Side-chain swaps in a minibinder against a bacterial EVE domain protein

A helix tyrosine offers its aromatic ring at this site on the target, a bacterial EVE domain-containing protein. Elsewhere the site holds loops bearing arginine and lysine, and a patch of nonpolar side chains. The binder is an 88-residue helical miniprotein.

Target sequence: MKYWLMKNEVSDYCIDDLAKDKSTAWTGVRNYQARNFMRDEMAPGDLGIFYHSNAEPSGAAGILRIQGPAIADETQFDKKSKYFDAKATKEKPRWFCQVVKFRSKFKRVVSIQEMRDNKACKNMLILRPGNRLSITPLSKQEFEVICKMSEE

Starting binder: QPPPFDDDDEDAQDAYYRLENAIYQLDTLLYRNGAGNDDRKTRAIEEAFRHMQATRDSDDDDERKKAALRASRAELEREKERFLREQQ

In silico complex, binder last:
């Protein structure tokens, strides 16, 4: 079982939206490394931290579960989407995503600053200066510490 | 990894994405091996980000941009290969 952090702008799609929908396709990822995590490394039953970005506070908001397998991101084919990619075809998709399922909402958001201040979390990729990845791996310890902080 | 299909259609934007991918591959590799504190490799990652940004913002034509971005990517791939050998 692997653990992931999945970042999204809170105004675009938040943990409450996922709780209401029960599941969603995690579309709109246009970074090759983040796409490769979803396409090549994520497996059914993996757990993710739903991370709210551009929020007050930004931070970990809840837990999602990876449904798998990876699927083509349909927004690449839609000429009206801001995620359209004219080089992509249904025969040779360029972009992939995962269906994610709601698992739980934290009692409170565990802020980005709280994670920076915690020795177990301080080396997470999302905290490195310059890192803009929307999907990053977590260790089991990092995942568990975030969950514990959410209960405090 | 870049898409498995033909790269003959690579433009400067594709080359940018591939360099960005190489940067994150090295950063992820260091993280997974507990080597995120390696100052030399961290500086190499930071320099690659700065070079990528400068190339994207330049007035150079598409072919010159692609060449610069590809060269930077090749350097990062060599650093990645060196790190992997050191872990063996």
């Amino acid at each position: 079982m692997k653990y992931w952090l999945m970042k999204n702008e809170v105004s675009d799609y938040c943990i409450d939206d996922l709780a209401k929908d029960k599941s969603t396709a995690w579309t709109g990822v246009r970074n090759y490394q983040a796409r490769n995590f979803m396409r090549d490394e994520m497996a059914p039953g993996d757990l993710g931290i739903f991370y709210h970005s551009n929020a007050e506070p930004s931070g970990a908001a809840g837990i999602l579960r990876i449904q798998g397998p990876a699927i083509a991101d349909e927004t690449q084919f839609d000429k009206k989407s801001k995620y359209f990619d004219a080089k992509a075809t249904k025969e040779k998709p360029r972009w992939f995503c995962q269906v994610v399922k709601f698992r739980s909402k934290f009692k409170r958001v565990v802020s980005i600053q709280e994670m920076r201040d915690n020795k177990a979390c301080k080396n997470m990729l999302i905290l490195r200066p310059g890192n803009r990845l929307s999907i990053t791996p977590l260790s089991k310890q990092e995942f568990e510490v975030i969950c514990k902080m959410s209960e405090e | 990894q870049p898409p498995p299909f033909d790269d003959d259609d690579e433009d400067a934007q594709d080359a940018y994405y591939r360099l960005e991918n190489a940067i994150y591959q090295l950063d992820t590799l260091l993280y997974r091996n507990g080597a995120g504190n390696d100052d030399r490799k961290t500086r190499a990652i930071e320099e690659a980000f700065r070079h990528m940004q400068a190339t994207r913002d330049s007035d150079d034509d598409d072919e010159r941009k692609k060449a610069a971005l590809r060269a930077s990517r090749a350097e990062l791939e060599r650093e990645k290969e060196r790190f992997l050998r050191e872990q063996q």

In the starting design, the binder's first helix runs from that tyrosine, target Tyr32, past target Gln33 and Leu133 to the patch formed by target Phe37, Leu125 and Pro137. Each round makes one swap in the parent, meaning the best binder so far. Nothing here is measured: the structures are computed, and each effect comes from comparing how the modelled interfaces rate.

Round 1. What follows from E20Q, which turns an acid on the binder's first helix into an amide? Prediction: The swap is expected to hurt badly, and the parent stays. Binder Glu20 hydrogen-bonds to target Asn31, whereas the glutamine variant cannot be placed reliably on the target. The side chains are nearly the same size, which suggests that the charge, or the carboxylate's strength as a hydrogen-bond acceptor, matters here.

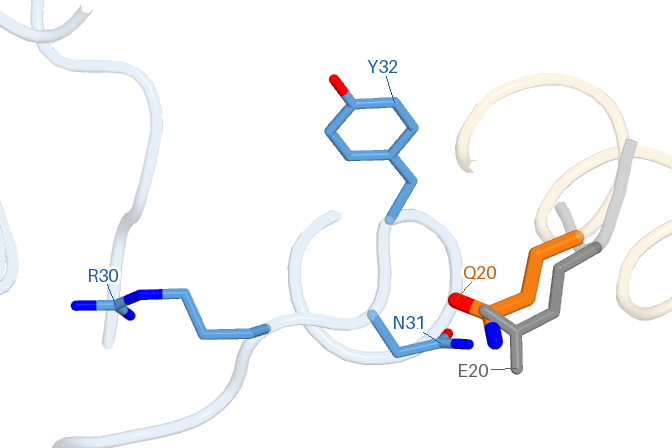
E20Q laid onto the parent's pose, with the old side chain in gray, the new one in orange and target Arg30, Asn31 and Tyr32 in blue. The close-ups each come from a single predicted structure, whose polar contacts are dashed; the description keeps to bonds found in a majority of the models.

Round 2. How does the binder fare with T28V, a methyl in place of a hydroxyl on the first helix? Prediction: It is predicted to bind more tightly, and it becomes the parent. Binder Thr28 rests against target Phe37 and Leu125, and valine keeps the Phe37 contact. Elsewhere, binder Tyr17 reaches target Trp95, binder Glu20 settles against target Asn31, and binder Tyr24 gains a hydrogen bond to the backbone of target Leu133, while binder Arg18 eases off target Tyr32. A wholly nonpolar side chain of the same shape probably suits this greasy patch better.

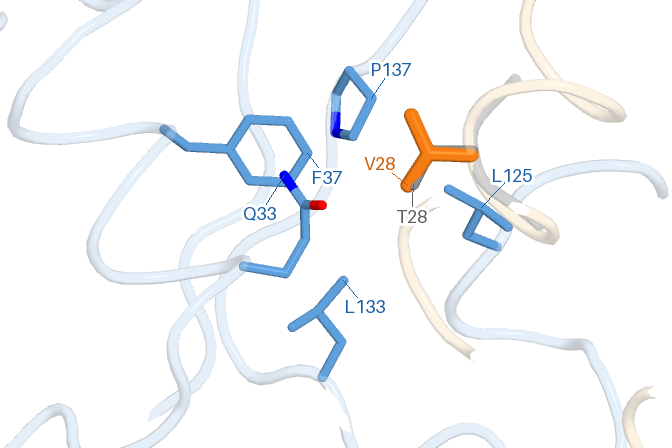
T28V among target Gln33, Phe37, Leu125, Leu133 and Pro137.

Round 3. What does Q53R do by adding a positive charge to the second helix? Prediction: It is predicted to be very damaging and is dropped. Binder Gln53 only grazes target Arg132, and with arginine no dependable binding arrangement emerges. Repulsion between the neighbouring arginines is a plausible cause.

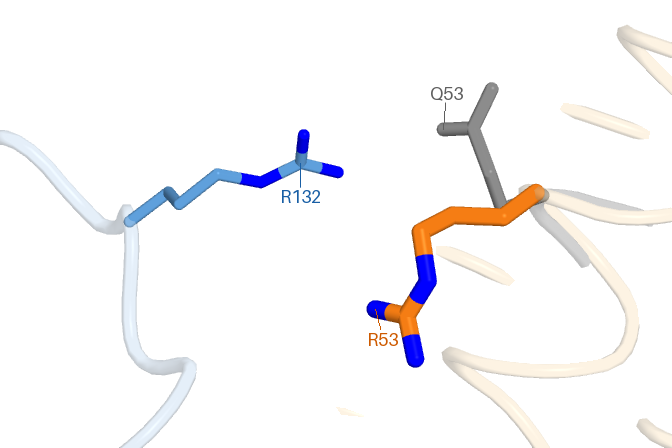
Q53R laid onto the parent's pose, beside target Arg132.

Round 4. What comes of P2T in the binder's opening loop? Prediction: Binding is predicted to weaken greatly, so the parent stands. Binder Pro2 just brushes target Arg39. Threonine finds no lasting partner, and the binder adopts a different pose. Proline's rigidity may restrain the loop, but so faint a contact does not explain the loss.

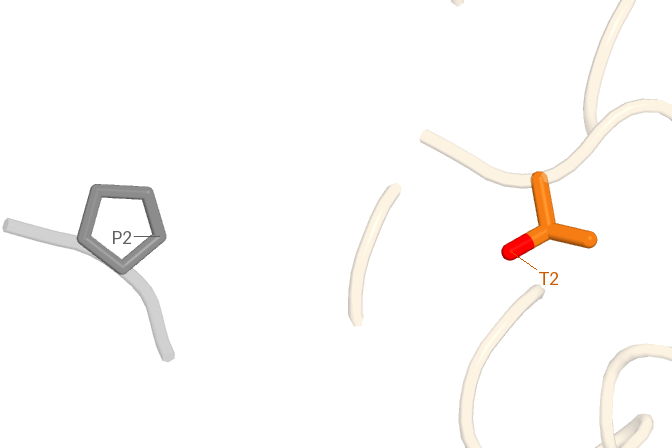
P2T, with the old binder laid onto the new pose.

Round 5. And Q1T, at the very start of the chain? Prediction: The swap is predicted to be tolerated, with no real gain, and is not kept. Binder Gln1 has a glancing contact with target Asp40, while threonine has no consistent contact. That touch seems to contribute little.

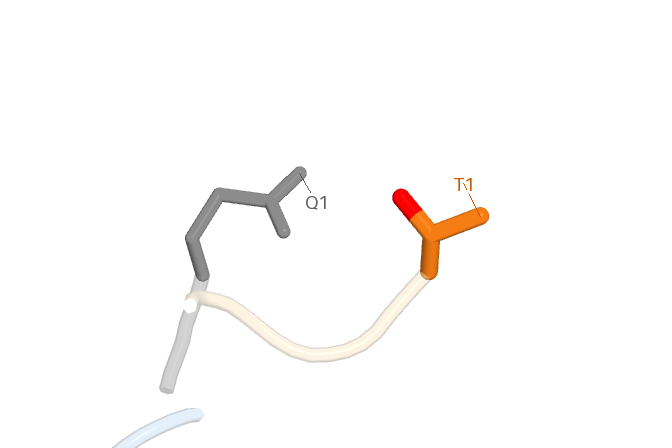
Q1T, with the old binder superimposed on the new pose.

Round 6. What is the effect of R18K, one basic residue for another on the first helix? Prediction: This variant is predicted to bind far more weakly and is set aside. Binder Arg18 skims target Tyr32, but lysine holds no contact and the pose shifts. The contacts gained in round 2 with target Trp95, Asn31 and the Leu133 backbone all disappear. Arginine's flat guanidinium group may help seat the helix in a way that lysine's amine cannot.

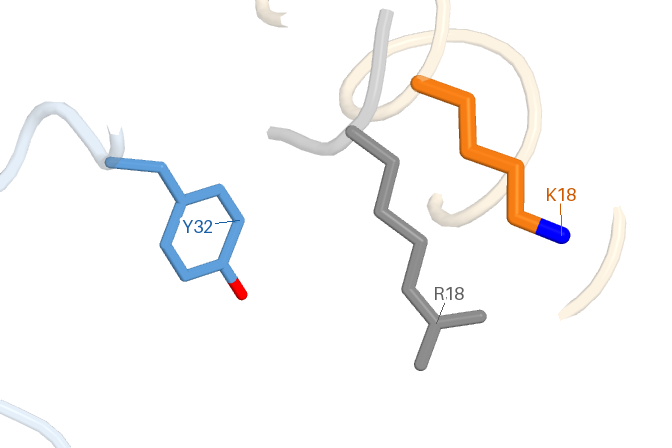
R18K next to target Tyr32.

Round 7. How does V28Q, which puts a longer, polar side chain on the first helix, compare with the parent? Prediction: It is expected to hurt severely, so valine stays. Binder Val28 lies against target Phe37, and the glutamine variant has no trustworthy placement. Taken with round 2, this suggests a snug nonpolar spot that favors valine, accepts the similarly shaped threonine and has little use for a long amide.

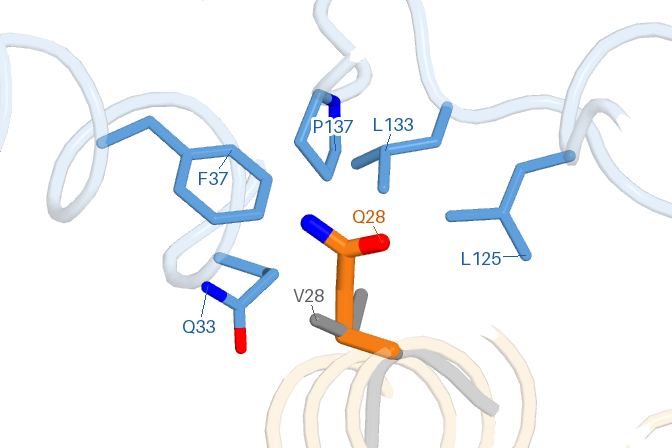
V28Q laid onto the parent's pose, with target Gln33, Phe37, Leu125, Leu133 and Pro137.

Round 8. What happens when D11Y puts an aromatic ring in the loop before the first helix? Prediction: The swap is predicted to weaken binding and is not carried forward. Binder Asp11 forms a salt bridge with target Lys87, whereas tyrosine engages nothing steadily. The pose shifts, parting binder Asp14 from target Lys87 and Arg94, and binder Tyr17 from target Trp95. The acid probably helps tether this end of the binder to the target's basic loop.

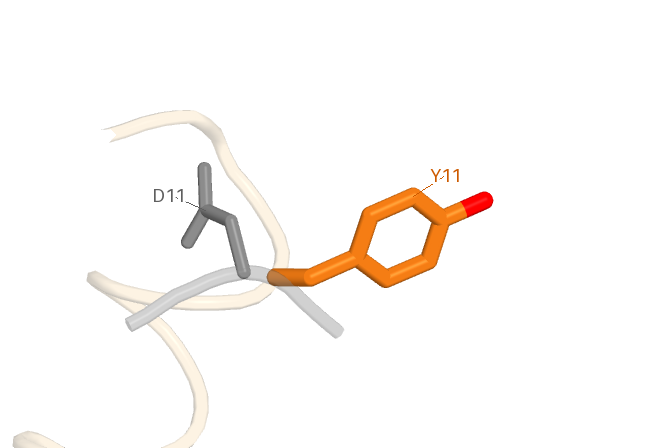
D11Y, with the old binder laid onto the new pose.

Round 9. What does D27L do by making a first-helix acid nonpolar? Prediction: A large loss of binding is predicted, and the parent is unchanged. Binder Asp27 sits against target Leu125 and Arg128, pairs with the charge of Arg128 and hydrogen-bonds to target Asn131. With leucine, the complex is no longer modelled with confidence. A branched hydrocarbon may be a poor neighbour for this polar loop, though the swap cannot show which lost interaction matters, if any.

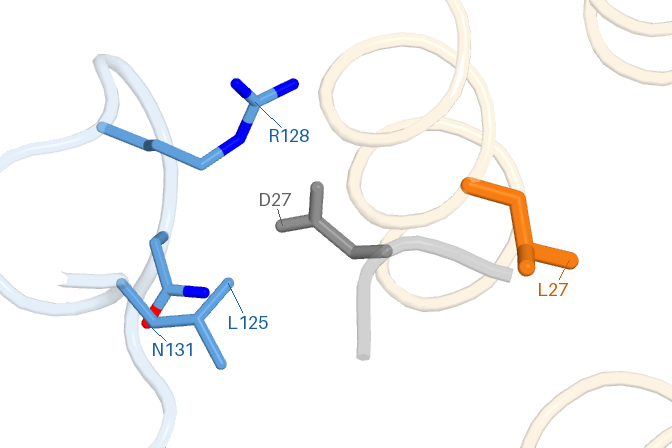
D27L laid onto the parent's pose, near target Leu125, Arg128 and Asn131.

Round 10. How does Y24L, a leucine for a tyrosine in the middle of the first helix, turn out? Prediction: It is predicted to be highly damaging, and tyrosine is retained. Binder Tyr24 nestles among target Asn31, Gln33, Asn131 and Leu133 and hydrogen-bonds to the backbone of target Arg132 and Leu133. The leucine variant finds no convincing fit, presumably because it lacks both the ring's reach and the hydroxyl.

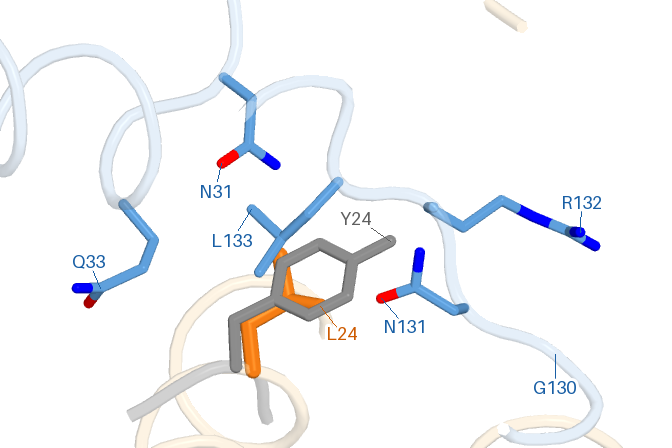
Y24L with target Asn31, Gln33 and the stretch from Gly130 to Leu133.

Round 11. What about Y17L, the same exchange two turns earlier? Prediction: This swap is predicted to strengthen binding, and it joins T28V in the new parent. Binder Leu17 lies against target Tyr32 and Trp95, just as the tyrosine does, while binder Glu20 loses its close fit with target Asn31. No new contact accounts for the gain. Leucine may fit the aromatic surface more neatly, or help through its greater tendency to form a helix.

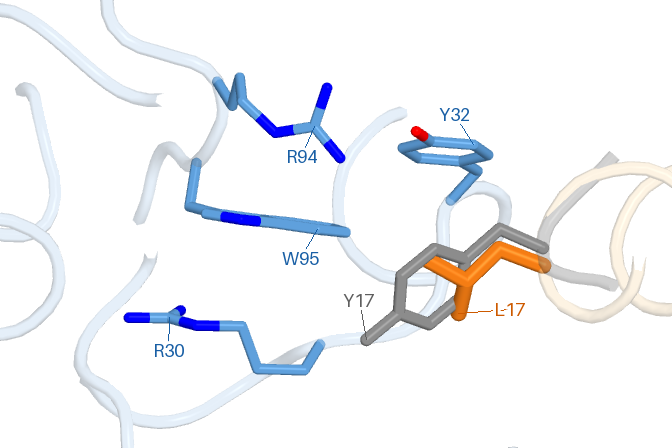
Y17L among target Arg30, Tyr32, Arg94 and Trp95.

Round 12. What changes when F5Y adds a hydroxyl to a ring in the opening loop? Prediction: Binding is expected to stay about the same, and the parent is kept. Either side chain at binder position 5 leans on target Tyr32, so the ring appears to supply the contact with little help from the hydroxyl.

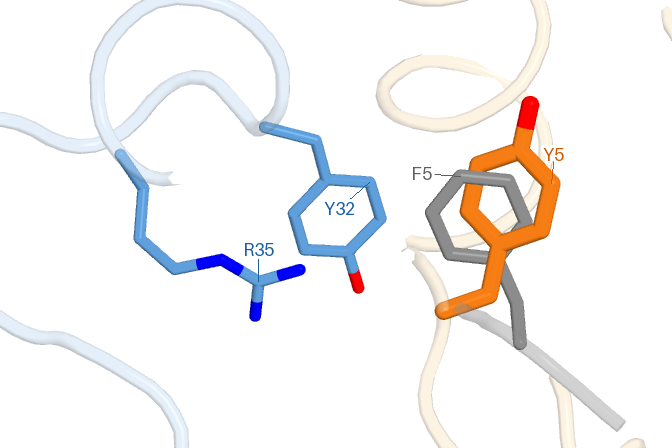
F5Y beside target Tyr32 and Arg35.

Round 13. How does the second helix take T42N, an amide for a hydroxyl? Prediction: The swap is predicted to be tolerated but is not adopted. Binder Thr42 hydrogen-bonds to target Arg128, and asparagine does too. Each offers an oxygen that can accept a bond from arginine, which probably makes them interchangeable here.

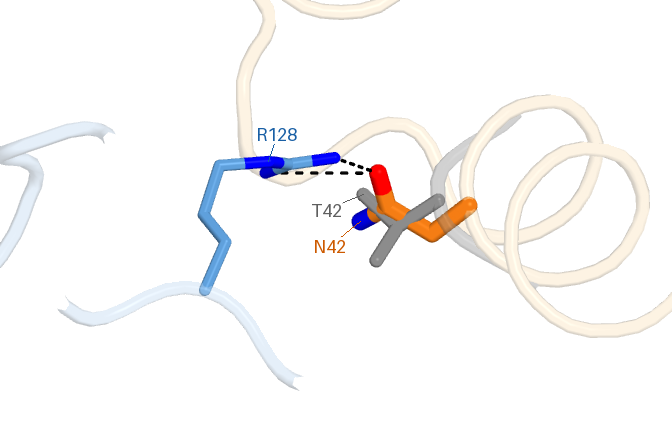
T42N next to target Arg128.

Round 14. What results from R32K, late in the first helix? Prediction: It is expected neither to help nor to hurt, and arginine stays. Binder Arg32 forms a salt bridge with target Glu41 and rests on target Pro137. Lysine preserves the charge pair and gives up the proline contact, which therefore seems dispensable.

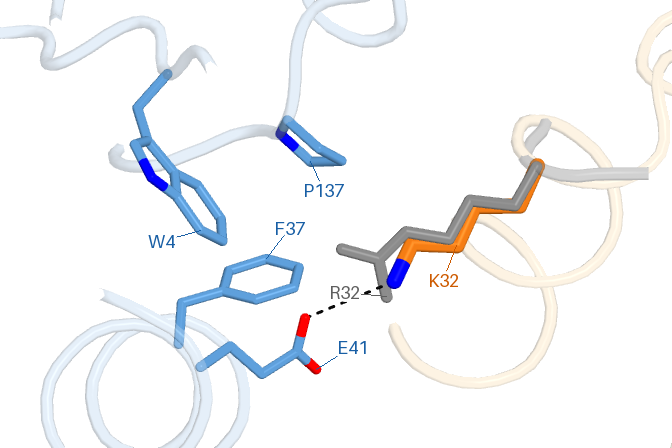
R32K with target Trp4, Phe37, Glu41 and Pro137.

Round 15. What does F49M do by trading a ring for a flexible chain on the second helix? Prediction: Predicted binding is essentially unchanged, as is the parent. Binder Phe49 covers target Gly130, and so does methionine. Glycine leaves its backbone exposed, and either large nonpolar side chain can apparently lie across it.

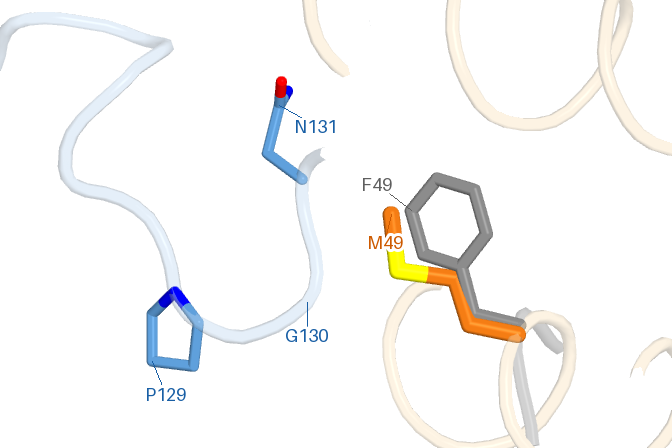
F49M beside target Pro129, Gly130 and Asn131.

Round 16. What follows when D27R reverses a charge on the first helix? Prediction: The reversal is predicted to be tolerated, without an advantage, so aspartate remains. Binder Arg27 keeps the contact with target Leu125 but not the aspartate's links to target Arg128 and Asn131. Binder Thr42 also lets go of target Arg128, binder Tyr24 leaves target Asn131, and binder Arg56 nears the like charge of target Arg132. Binder Asp14 exchanges its bridge to target Lys87 for packing and a hydrogen bond with target Tyr32, perhaps offsetting the losses. Read with round 9, this suggests that position 27 needs polarity more than negative charge, although the parents differ.

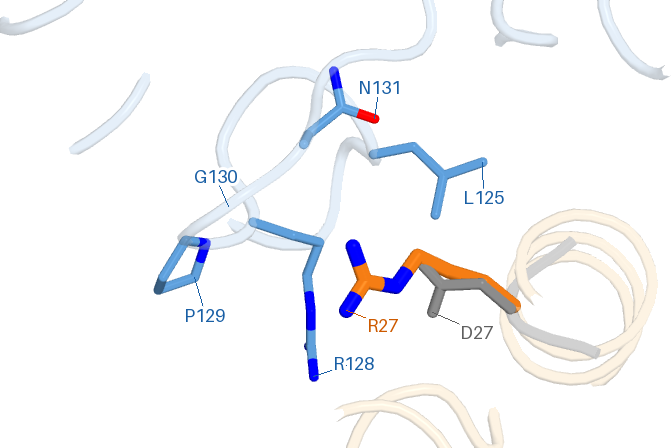
D27R with target Leu125 and the stretch from Arg128 to Asn131.

Round 17. How does the binder respond to D14I, a branched hydrocarbon for an acid early in the first helix? Prediction: It is predicted to bind much more weakly, and the swap is discarded. Binder Asp14 forms salt bridges with target Lys87 and Arg94, and the isoleucine variant cannot be positioned with any certainty. The likely reason is that isoleucine offers these positive charges no partner.

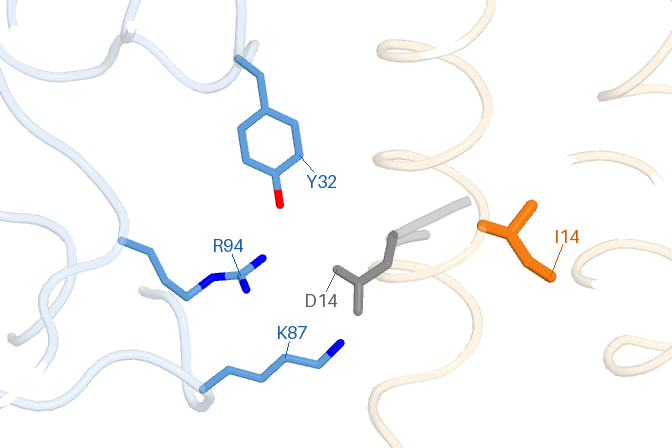
D14I laid onto the parent's pose, near target Tyr32, Lys87 and Arg94.

Round 18. What is the effect of K80A, which trims a lysine on the third helix? Prediction: No appreciable change in binding is expected, and the parent carries on. Neither side chain has a stable contact with the target. Elsewhere, binder Asp14 turns from target Lys87 to Tyr32, binder Asp27 loses its hydrogen bond to target Asn131, and binder Arg32 approaches the like charge of target Lys2. These rearrangements seem to be minor or to cancel out.

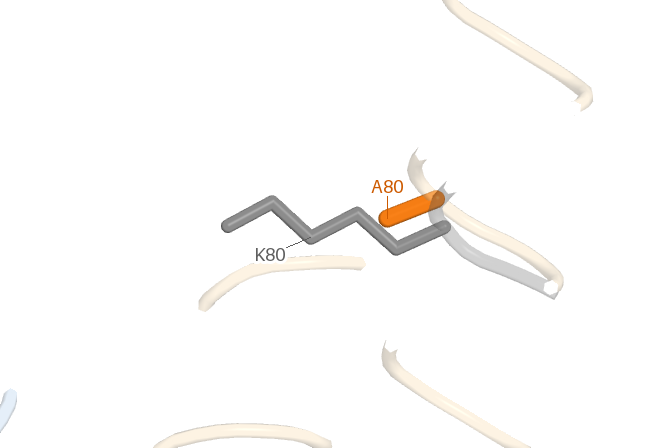
A close-up of K80A, with no target residue near enough to draw.

Round 19. What comes of R32I, which removes a positive charge from the first helix? Prediction: The swap is predicted to be neutral and is not taken up. Isoleucine keeps neither the salt bridge of binder Arg32 with target Glu41 nor its contact with target Pro137. Binder Tyr24 also loses its contact with target Asn131 and its hydrogen bond to the backbone of target Arg132. With lysine and isoleucine both accepted, position 32 appears to add little despite its salt bridge.

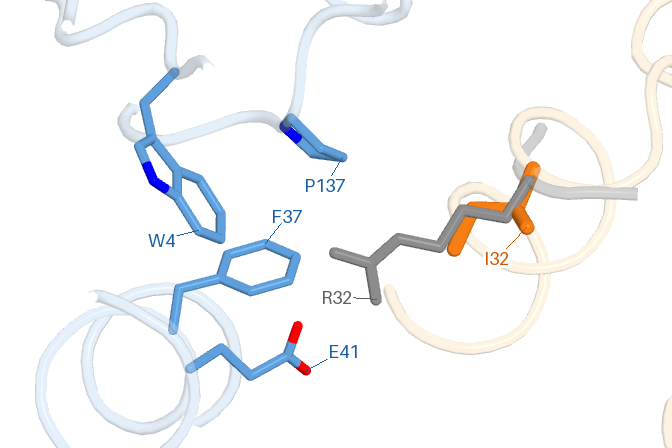
R32I with target Trp4, Phe37, Glu41 and Pro137.

The best design overall is the parent established in round 11. It carries T28V and Y17L and is predicted to bind far more tightly than the starting binder, with a confidently modelled interface.

Final binder: QPPPFDDDDEDAQDAYLRLENAIYQLDVLLYRNGAGNDDRKTRAIEEAFRHMQATRDSDDDDERKKAALRASRAELEREKERFLREQQ

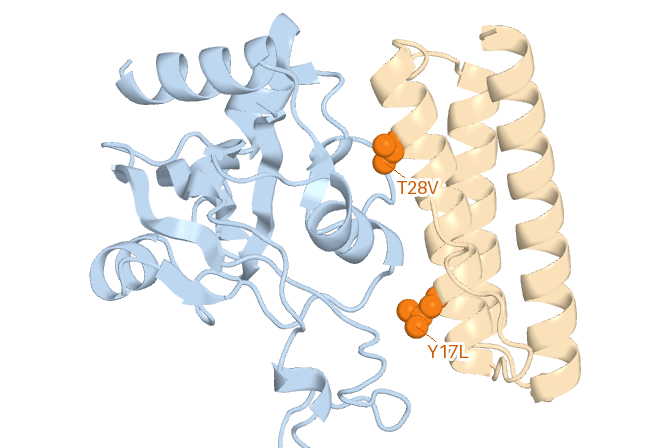
The whole final complex, with the target in pale blue, the binder in pale orange and the changed binder side chains, Leu17 and Val28, as orange spheres.

For this target, the predictions favor an interface carried by the binder's first helix, with chemistry that changes along its length. At one end they favor acids at binder positions 11 and 14, facing target Lys87 and Arg94. Next come leucine at 17 against target Tyr32 and Trp95, arginine at 18 beside target Tyr32, and glutamate at 20 near target Asn31. Farther along, they favor tyrosine at 24 to reach the target backbone around Leu133, a charged side chain at 27 beside the target's Arg128 loop, and a compact nonpolar valine at 28 against target Phe37. Binder Asn21 and Tyr31 also hydrogen-bond to the target backbone, but no swap tests their importance.

The predictions leave more freedom at the edges, accepting either aromatic ring at binder position 5, threonine or asparagine at 42, phenylalanine or methionine at 49, and the swaps tried at 1, 32 and 80. They disfavor hydrophobic replacements for the aspartates at 11, 14 and 27, leucine at 24, glutamine at 20 or 28, and arginine at 53 next to target Arg132. They also favor leaving binder Pro2 and Arg18 alone, since even a residue in light contact with the target can be costly to replace.